Stepwise mutation of a nanobody directed at NifX

The target was NifX from Herbaspirillum seropedicae, a protein associated with nitrogen fixation. The site considered here comprised a stretch of β-sheet, a nearby loop and helix, and an N-terminal segment rich in tryptophan and proline.

Target sequence, possibly a single domain: MPWRWPRPFKEKAMKVAFATQELQRVEAHFGWAKNLAVFELWPNGYSFVQTHSFDGDLKEDGDEDKLAPKIEAIKECAILYVAAIGGSGAARVVANRIHPVKVAQAEPILDILDKLQEVLKGTPAPWLRKAMQKGQERVINFEEEV

Starting nanobody (VHH) sequence: QVQLVESGGGLVQAGGSLRLSCAASGFTFSGYIMAWFRRAPGKEREFVAAILWFLDLTFYTDSVKGRFTISRDHAKNTVSLQMNSLRPEDTAVYYCATGNSPDDYDYWGQGTRVTVSA

Here is the predicted structure of the unmutated complex.
């Protein structure tokens, strides 16, 4: 049986992604990021979801398709933290209802998570309340096998 | 290529301690979660503990919380599992694994046997 992360059963969570080269800080341009690290957050904590890696994309000059796999990987995320993002990339991210946030000083991923989790305890700004709603969209029940 | 080699298993009396070690190599692998699983005789493999390789974020199954501690050493390229207050129920083969999510482990070690006698 797959191990399940310890998010409290009753907590609703939103997913956030971080563009990162070394999985510690947000130091990557979205188009050249080696990794997209995904976490889920709720007011009293956060948990790790997964890392998406993009090996072989270190030469990403002019390749328009290099963003499609990255956007697909984070399509369920509400927020994307990046060091930089181009206008075309930003438009595509926003079209998928993902809110991009630019991080100016390569801030540690854990510091961002700690700050955001604290903001969720209080009265979040309207944009953040809207982002939280994406993670709470209606769920189509499958009785499925997976 | 990623390789995982466990060590530190053995026979120990109930209430005793053991420290397992997992040496990891081949860091071109995309997964950045390191985990310990165990399989008792006649039972399915179960999750024990995990750590994000580059972040100080750890996770434990309920039955080992407070007794087991997972840690990492970037300089030695190892992940360790300190097992204290061992019980006969902890008897199992312990496996080190790595992957990019808690549910998707691409690489596994061969395992190290831990036997806890009453």
């Amino acid at each position: 049986m797959p191990w399940r992360w310890p998010r409290p059963f009753k907590e609703k969570a939103m997913k956030v992604a971080f563009a990162t080269q070394e999985l510690q800080r947000v130091e990557a341009h979205f188009g050249w990021a080696k990794n997209l690290a995904v976490f889920e957050l709720w007011p009293n904590g956060y948990s790790f979801v997964q890392t998406h890696s993009f090996d072989g994309d270190l030469k990403e000059d002019g390749d328009e398709d290099k963003l499609a796999p990255k956007i697909e990987a984070i399509k369920e995320c509400a927020i994307l933290y990046v060091a930089a993002i181009g206008g075309s990339g930003a438009a595509r991210v926003v079209a998928n209802r993902i809110h991009p946030v630019k991080v100016a000083q390569a801030e540690p991923i854990l510091d961002i998570l700690d700050k955001l989790q604290e903001v969720l305890k209080g009265t979040p700004a309207p944009w953040l309340r809207k982002a939280m709603q994406k993670g709470q969209e209606r769920v189509i029940n499958f009785e499925e096998e997976v | 290529q990623v390789q995982l080699v466990e060590s530190g298993g053995g026979l120990v009396q109930a209430g005793g301690s053991l420290r397992l070690s997992c040496a990891a190599s081949g860091f071109t692998f995309s997964g950045y979660i390191m985990a310990w699983f165990r399989r008792a005789p006649g039972k399915e493999r179960e999750f024990v503990a995990a750590i994000l390789w580059f972040l100080d974020l750890t996770f434990y199954t309920d039955s080992v919380k407070g007794r087991f501690t997972i840690s990492r050493d970037h300089a030695k390229n190892t992940v360790s599992l300190q097992m204290n207050s061992l019980r006969p129920e902890d008897t199992a083969v312990y496996y080190c694994a790595t992957g990019n999510s808690p549910d998707d482990y691409d690489y596994w070690g061969q395992g190290t046997r831990v036997t806890v006698s009453a």

Residues were numbered sequentially along each chain, without an antibody numbering scheme. On the target, the strands contributed F39, E40 and Y46 through T51, the loop L23 and Q24, the helix I109 and L110, and the N-terminal segment P2, W3, W5 and P6. All mutations were made in the binder. Nothing was measured: the structures and the effects on binding were computed estimates, plausible but untested.

The first round introduced D103E into CDR3 of the starting design, which could not be placed reliably on the target. Computed against that design, the mutation was probably negative for binding, and it was dropped. The longer acidic side chain left the placement just as uncertain, so there were no contacts to interpret.

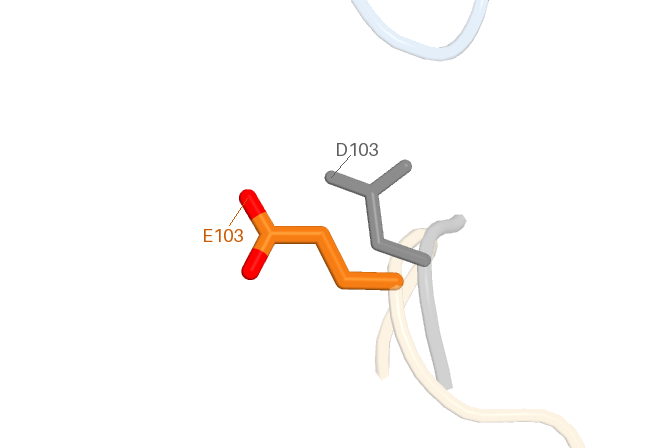
D103E, with the old binder laid onto the new pose, the old side chain gray and the new one orange; target residues, blue in the close-ups, were too distant to be drawn here. Here and below, any dashes link polar atoms that lie close in one sampled model; the text follows the consensus of the predictions, so the two can differ.

Round two applied P102A to the adjacent proline, likewise without a defined partner. The variant was predicted to be the stronger binder and became the running best. The nanobody now had a definite position, with A102 resting against target W5, F48 and V49 and making a main-chain hydrogen bond to the V49 backbone. Proline lacks an amide hydrogen and restricts the chain, so its removal plausibly let CDR3 pair with the target strand.

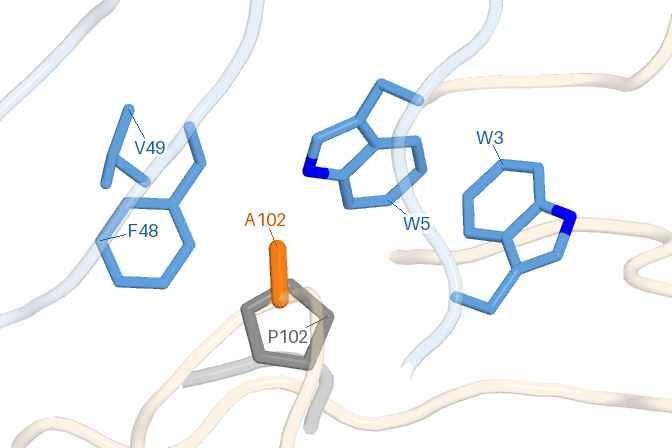
P102A with target W3, W5, F48 and V49.

Round three combined A50V in CDR2 with D103Y. Binder A50 had lain against target W5, while D103 had only grazed P2, W3 and R4. Together the mutations improved the predicted affinity, and both were carried forward. V50 still met W5, whereas Y103 hydrogen-bonded to target R4 and lay against R4 and V49. Elsewhere, the backbone of binder G31 gained a hydrogen bond to target T51, and binder F47 left W5. The tyrosine offered more contact surface, but this round alone could not apportion the credit.

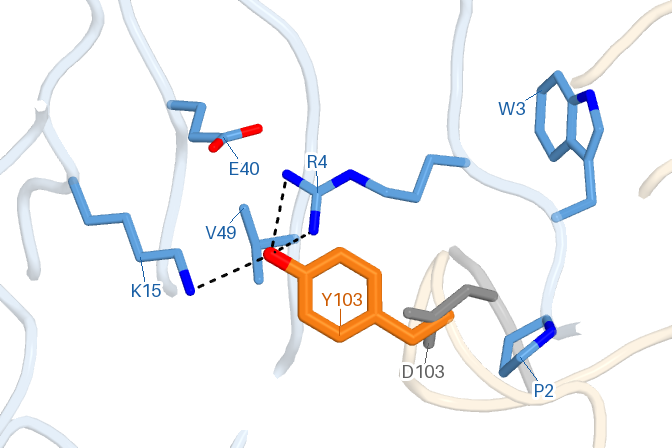
D103Y with nearby target residues, including R4, E40 and V49.

In round four, F54L replaced a CDR2 phenylalanine that touched target L23 and F48 and hydrogen-bonded through its backbone to Q24. Owing to this mutation, the modelled complex weakened greatly, and F54 was retained. No reliable placement remained. Leucine is also hydrophobic, which suggested that the size or flat shape of the ring mattered.

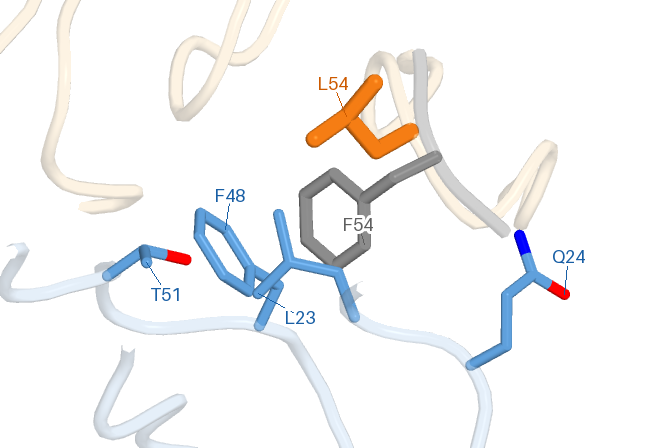
F54L with target L23, Q24, F48 and T51.

Round five exchanged the same ring, seated against target L23 and F48, through F54R. Relative to the running best, the computed effect on binding was negative, and the mutation was discarded. R54 preserved the L23 contact and the Q24 bond but lost F48. Binder F29 picked up target K34, N35 and S53, while the G31 bond to target T51 disappeared and binder L57 left L110. Arginine's long stem apparently replaced only part of the ring's packing.

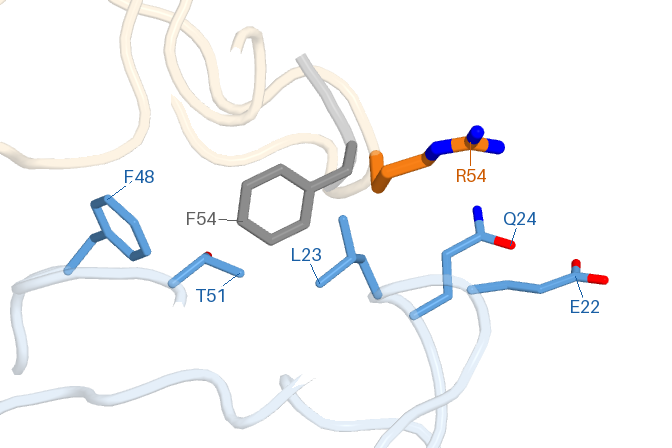
F54R with target E22, L23, Q24, F48 and T51.

Round six tested A102S, at the alanine that paired with the target V49 backbone and touched W5, F48 and V49. The variant was predicted to be neither appreciably stronger nor weaker, so alanine stayed. S102 kept the backbone pairing and exchanged packing against F48 for a hydrogen bond to that residue's main chain. Either small residue seemed adequate, consistent with a need for the free amide that proline lacked.

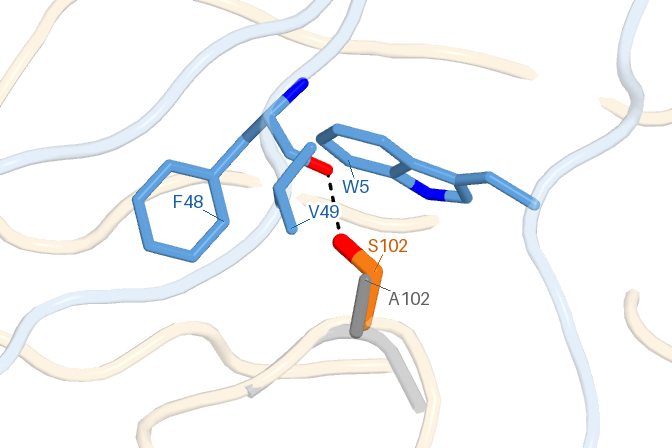
A102S with target W5, F48 and V49.

In round seven, Y103D restored aspartate where tyrosine had engaged target R4 and V49. The expected affinity was compromised, and Y103 was kept. D103 formed a salt bridge with R4 but no longer reached V49; binder G31 also lost its bond to T51, and F54 its hold on L23 and Q24. In this background, a charge pair appeared to be worth less than the broad surface of tyrosine.

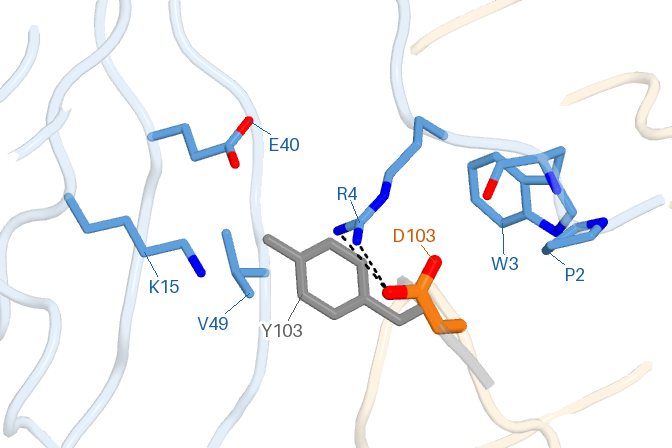
Y103D with nearby target residues, including W3, R4, E40 and V49.

Round eight made the other reversion, V50A, at the valine lying against target W5. The modelled complex strengthened, and this became the running best. A50 had no persistent target contact in this structure, but framework residues R45 and W108 of the binder gained target W3, while binder F47 left W3 and Y103 stopped packing against R4. The smaller residue may have let the target's N-terminal segment settle differently. Together with round seven, this pointed to tyrosine as the useful mutation of round three.

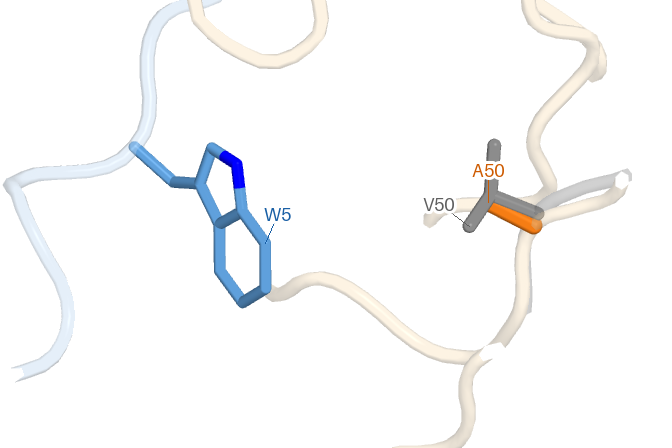
V50A with target W5.

Round nine introduced S30W in CDR1, where serine had only brushed target L23. The computed outcome was negative for binding, and serine remained. W30 found no lasting partner. Binder Y32 gained contacts with target L23, N35 and T51, but G31 lost its bond to T51, R45 left W3 and S101 left Q50. The added bulk seemed to shift the interface without contributing to it.

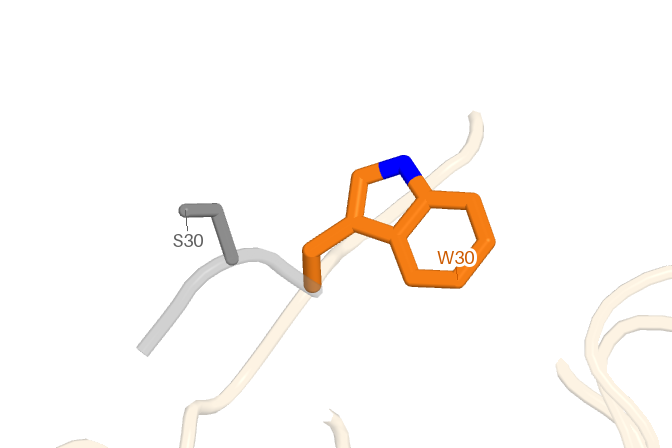
S30W, with the old binder laid onto the new pose and no target residue near enough to be drawn.

Round ten paired S30R, at the same serine near target L23, with Y103D. By then, Y103 lay against target W5 and P8 and hydrogen-bonded to E40. The double variant was predicted to be the weaker binder and was set aside. R30 made no stable contact, and D103 again formed a salt bridge with R4. As with S30W, binder Y32 gained contacts while G31 lost T51 and R45 lost W3. Either mutation could have been responsible.

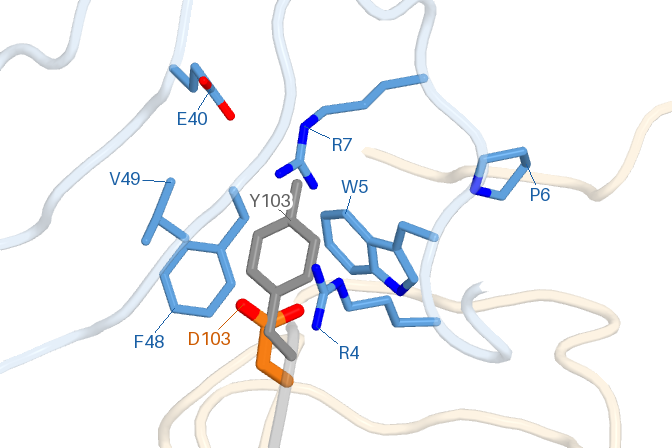
Y103D with nearby target residues, including R4, W5, E40 and V49.

In round eleven, D104S altered a CDR3 aspartate that had no consistent contact with the target. Introduced into the binder, it lowered the predicted affinity and was not kept. S104 was equally unengaged, so direct contacts did not explain the result. The surroundings did rearrange: binder N100 gained a hydrogen bond to the target T51 backbone, for example, while G31 lost its bond to T51 and Y103 left W5.

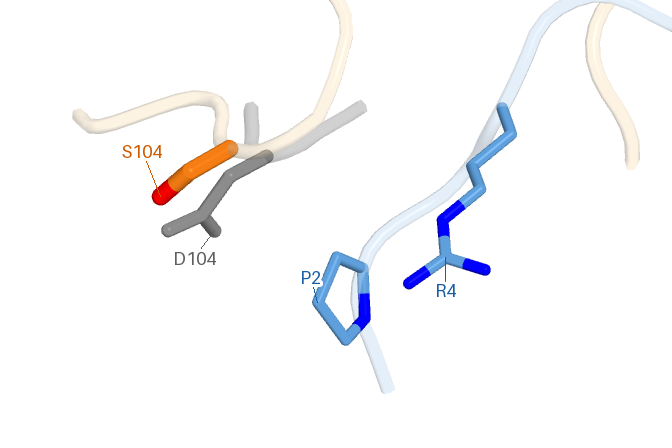
D104S with target P2 and R4.

Round twelve made D56P in CDR2, where aspartate had scarcely reached L110 of the target helix. Owing to the proline, the complex was computed to strengthen, giving a new running best. P56 settled against L110, with no contact changes elsewhere. A nonpolar ring presumably suited the leucine better than a carboxylate did, and it may also have stiffened the loop.

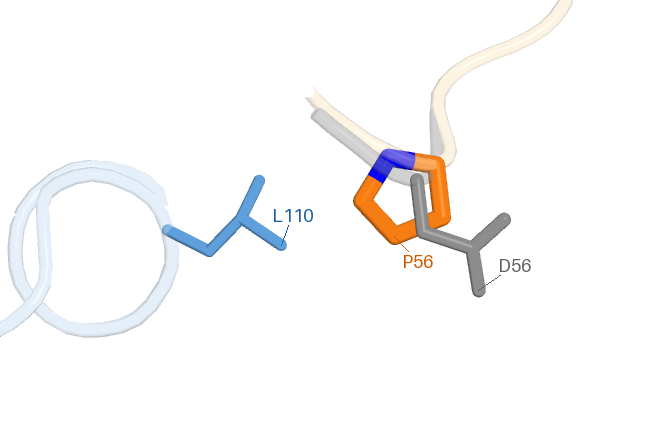
D56P with target L110.

Round thirteen combined Y103D and D104S. Binder Y103 had contacted target W5 and V49 and hydrogen-bonded to E40, while D104 had skimmed P2. Computed against the running best, the pair was roughly flat for binding and was not adopted. Both new residues touched the N-terminal segment only lightly, but binder F59 gained target F48, and A102 formed a backbone hydrogen bond with W5. These gains may have compensated. Each mutation had been unfavorable alone in an earlier design, so their effects appeared to depend on context.

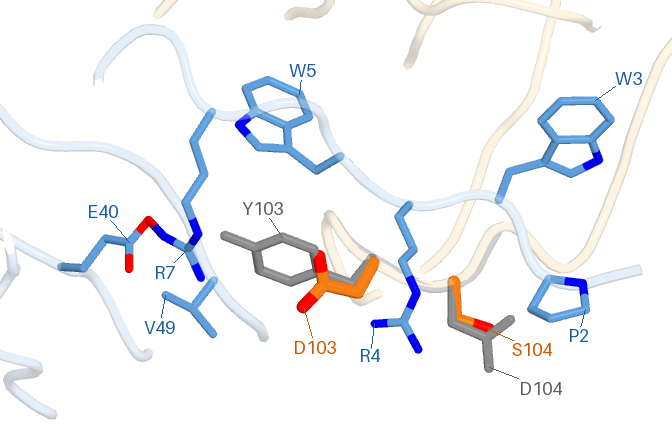
Y103D and D104S with nearby target residues, including P2, W3, R4, W5, E40 and V49.

In round fourteen, Y105M replaced a CDR3 tyrosine that leaned on target W5. Toward the target, the variant was predicted to be about as strong as the running best, which stayed unchanged. M105 only grazed target M1, and binder A50 and Y103 also left W5. New contacts from binder Y103, D104 and W108 to target R4, P2 and M1, respectively, may have offset the losses.

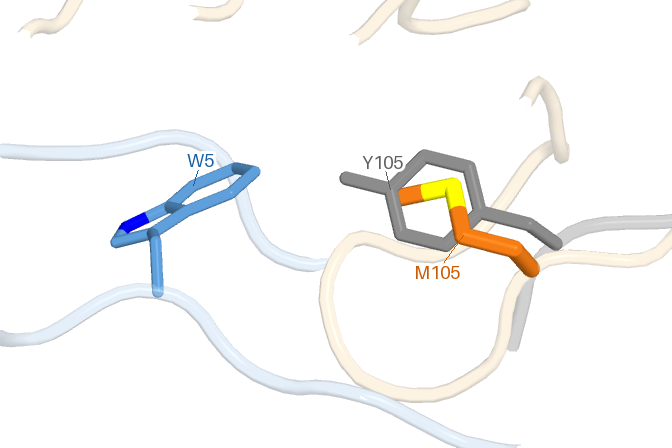
Y105M with target W5.

Round fifteen introduced S101Y at a CDR3 serine resting against target Q50. The predicted affinity was severely compromised, and the mutation was rejected. The nanobody could no longer be positioned with confidence. Because this residue adjoined the backbone pairing at binder A102, a large ring probably could not fit without disrupting the approach to the strand.

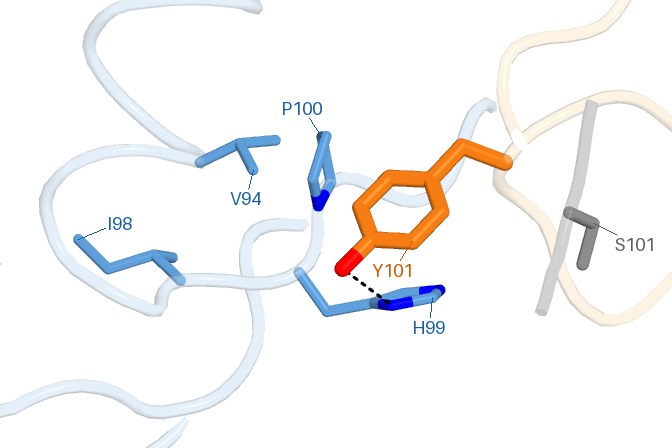
S101Y, with the old binder laid onto the new pose, beside target V94, I98, H99 and P100.

Round sixteen joined P56V and S101T, at residues contacting target L110 and Q50, respectively. The modelled complex weakened greatly, and neither mutation was carried forward. Again there was no dependable placement. Crowding at position 101 would agree with the preceding round, but the loss of proline could also have contributed.

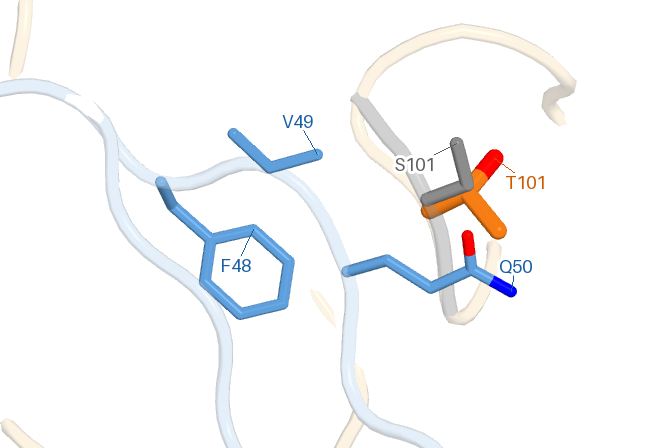
S101T with target F48, V49 and Q50.

Round seventeen combined G31H in CDR1 with L55I in CDR2. The G31 backbone had bonded to target T51, and L55 had touched L110. The computed effect on binding was negative, leaving the running best in place. H31 kept the T51 bond and added target L23 and N35, while I55 reached Q24 and I109 as well as L110. However, binder F54 lost its bond to Q24, P56 left L110 and F47 left P6. Local gains seemingly came at the expense of established contacts, although neither mutation was tested alone.

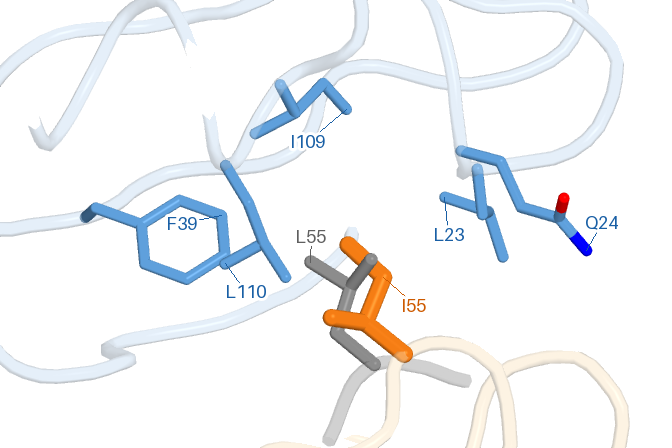
L55I with target L23, Q24, F39, I109 and L110.

Round eighteen paired A50I with Y103T. Both original residues had touched target W5, and Y103 had also engaged V49 and E40. The variant was predicted to be the weaker binder and was dropped. I50 remained against W5, while T103 contacted W3 and R4 instead of the tyrosine's partners and paired with the W3 backbone. Binder I33 lost W5 and F59 lost S47, though L52 gained W5 and L57 gained F39. The result fitted earlier preferences for alanine and tyrosine without separating them.

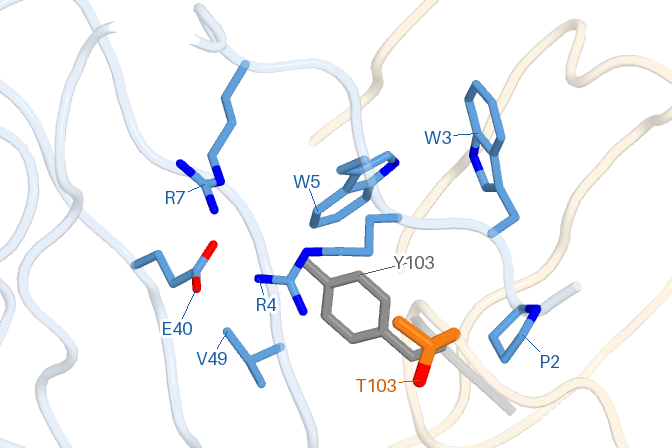
Y103T with nearby target residues, including W3, R4, W5, E40 and V49.

The best design overall was that of round twelve, carrying D56P, P102A and D103Y. It had a confidently modelled interface and was predicted to bind far better than the starting nanobody.

Final sequence: QVQLVESGGGLVQAGGSLRLSCAASGFTFSGYIMAWFRRAPGKEREFVAAILWFLPLTFYTDSVKGRFTISRDHAKNTVSLQMNSLRPEDTAVYYCATGNSAYDYDYWGQGTRVTVSA

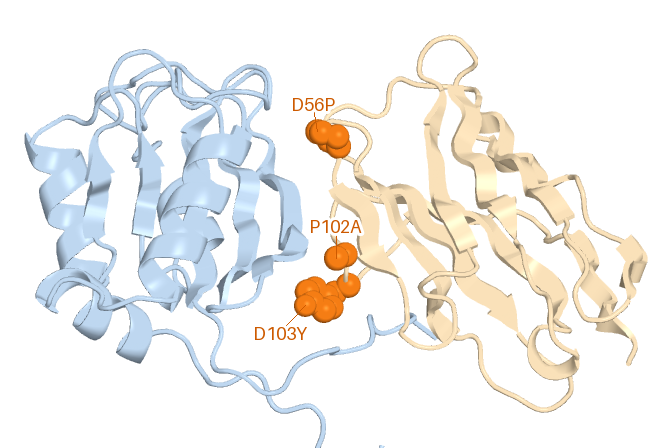
The whole final complex, with the target pale blue, the binder pale orange and the side chains that differ from the start as orange spheres.

Taken together, the predictions favored a binder whose CDR3 ran along the target strand, with the backbones of N100 and A102 bonded to target T51 and V49, and that of CDR1 G31 also bonded to T51. This arrangement suited alanine or serine at position 102 and serine at 101. In CDR2, they favored phenylalanine at 54 against target L23 and F48, and proline at 56, which joined binder L55 and L57 in a nonpolar patch over target L110. Target W5 was surrounded by binder I33, F47, A50, F59, A102, Y103 and Y105, and target W3 by framework F37, R45 and W108. Here a small residue was preferred at 50 and tyrosine usually at 103, whereas 105 tolerated methionine.

The predictions disfavored proline at 102, a bulky residue at 101, leucine or arginine at 54, and β-branched residues at 50, although isoleucine was tried only in combination. Variants with large residues at 30 also fared worse, as did replacing D104 alone with serine. An added salt bridge or extra local packing did not raise the predicted affinity in variants that loosened the established hold of F54 on the target.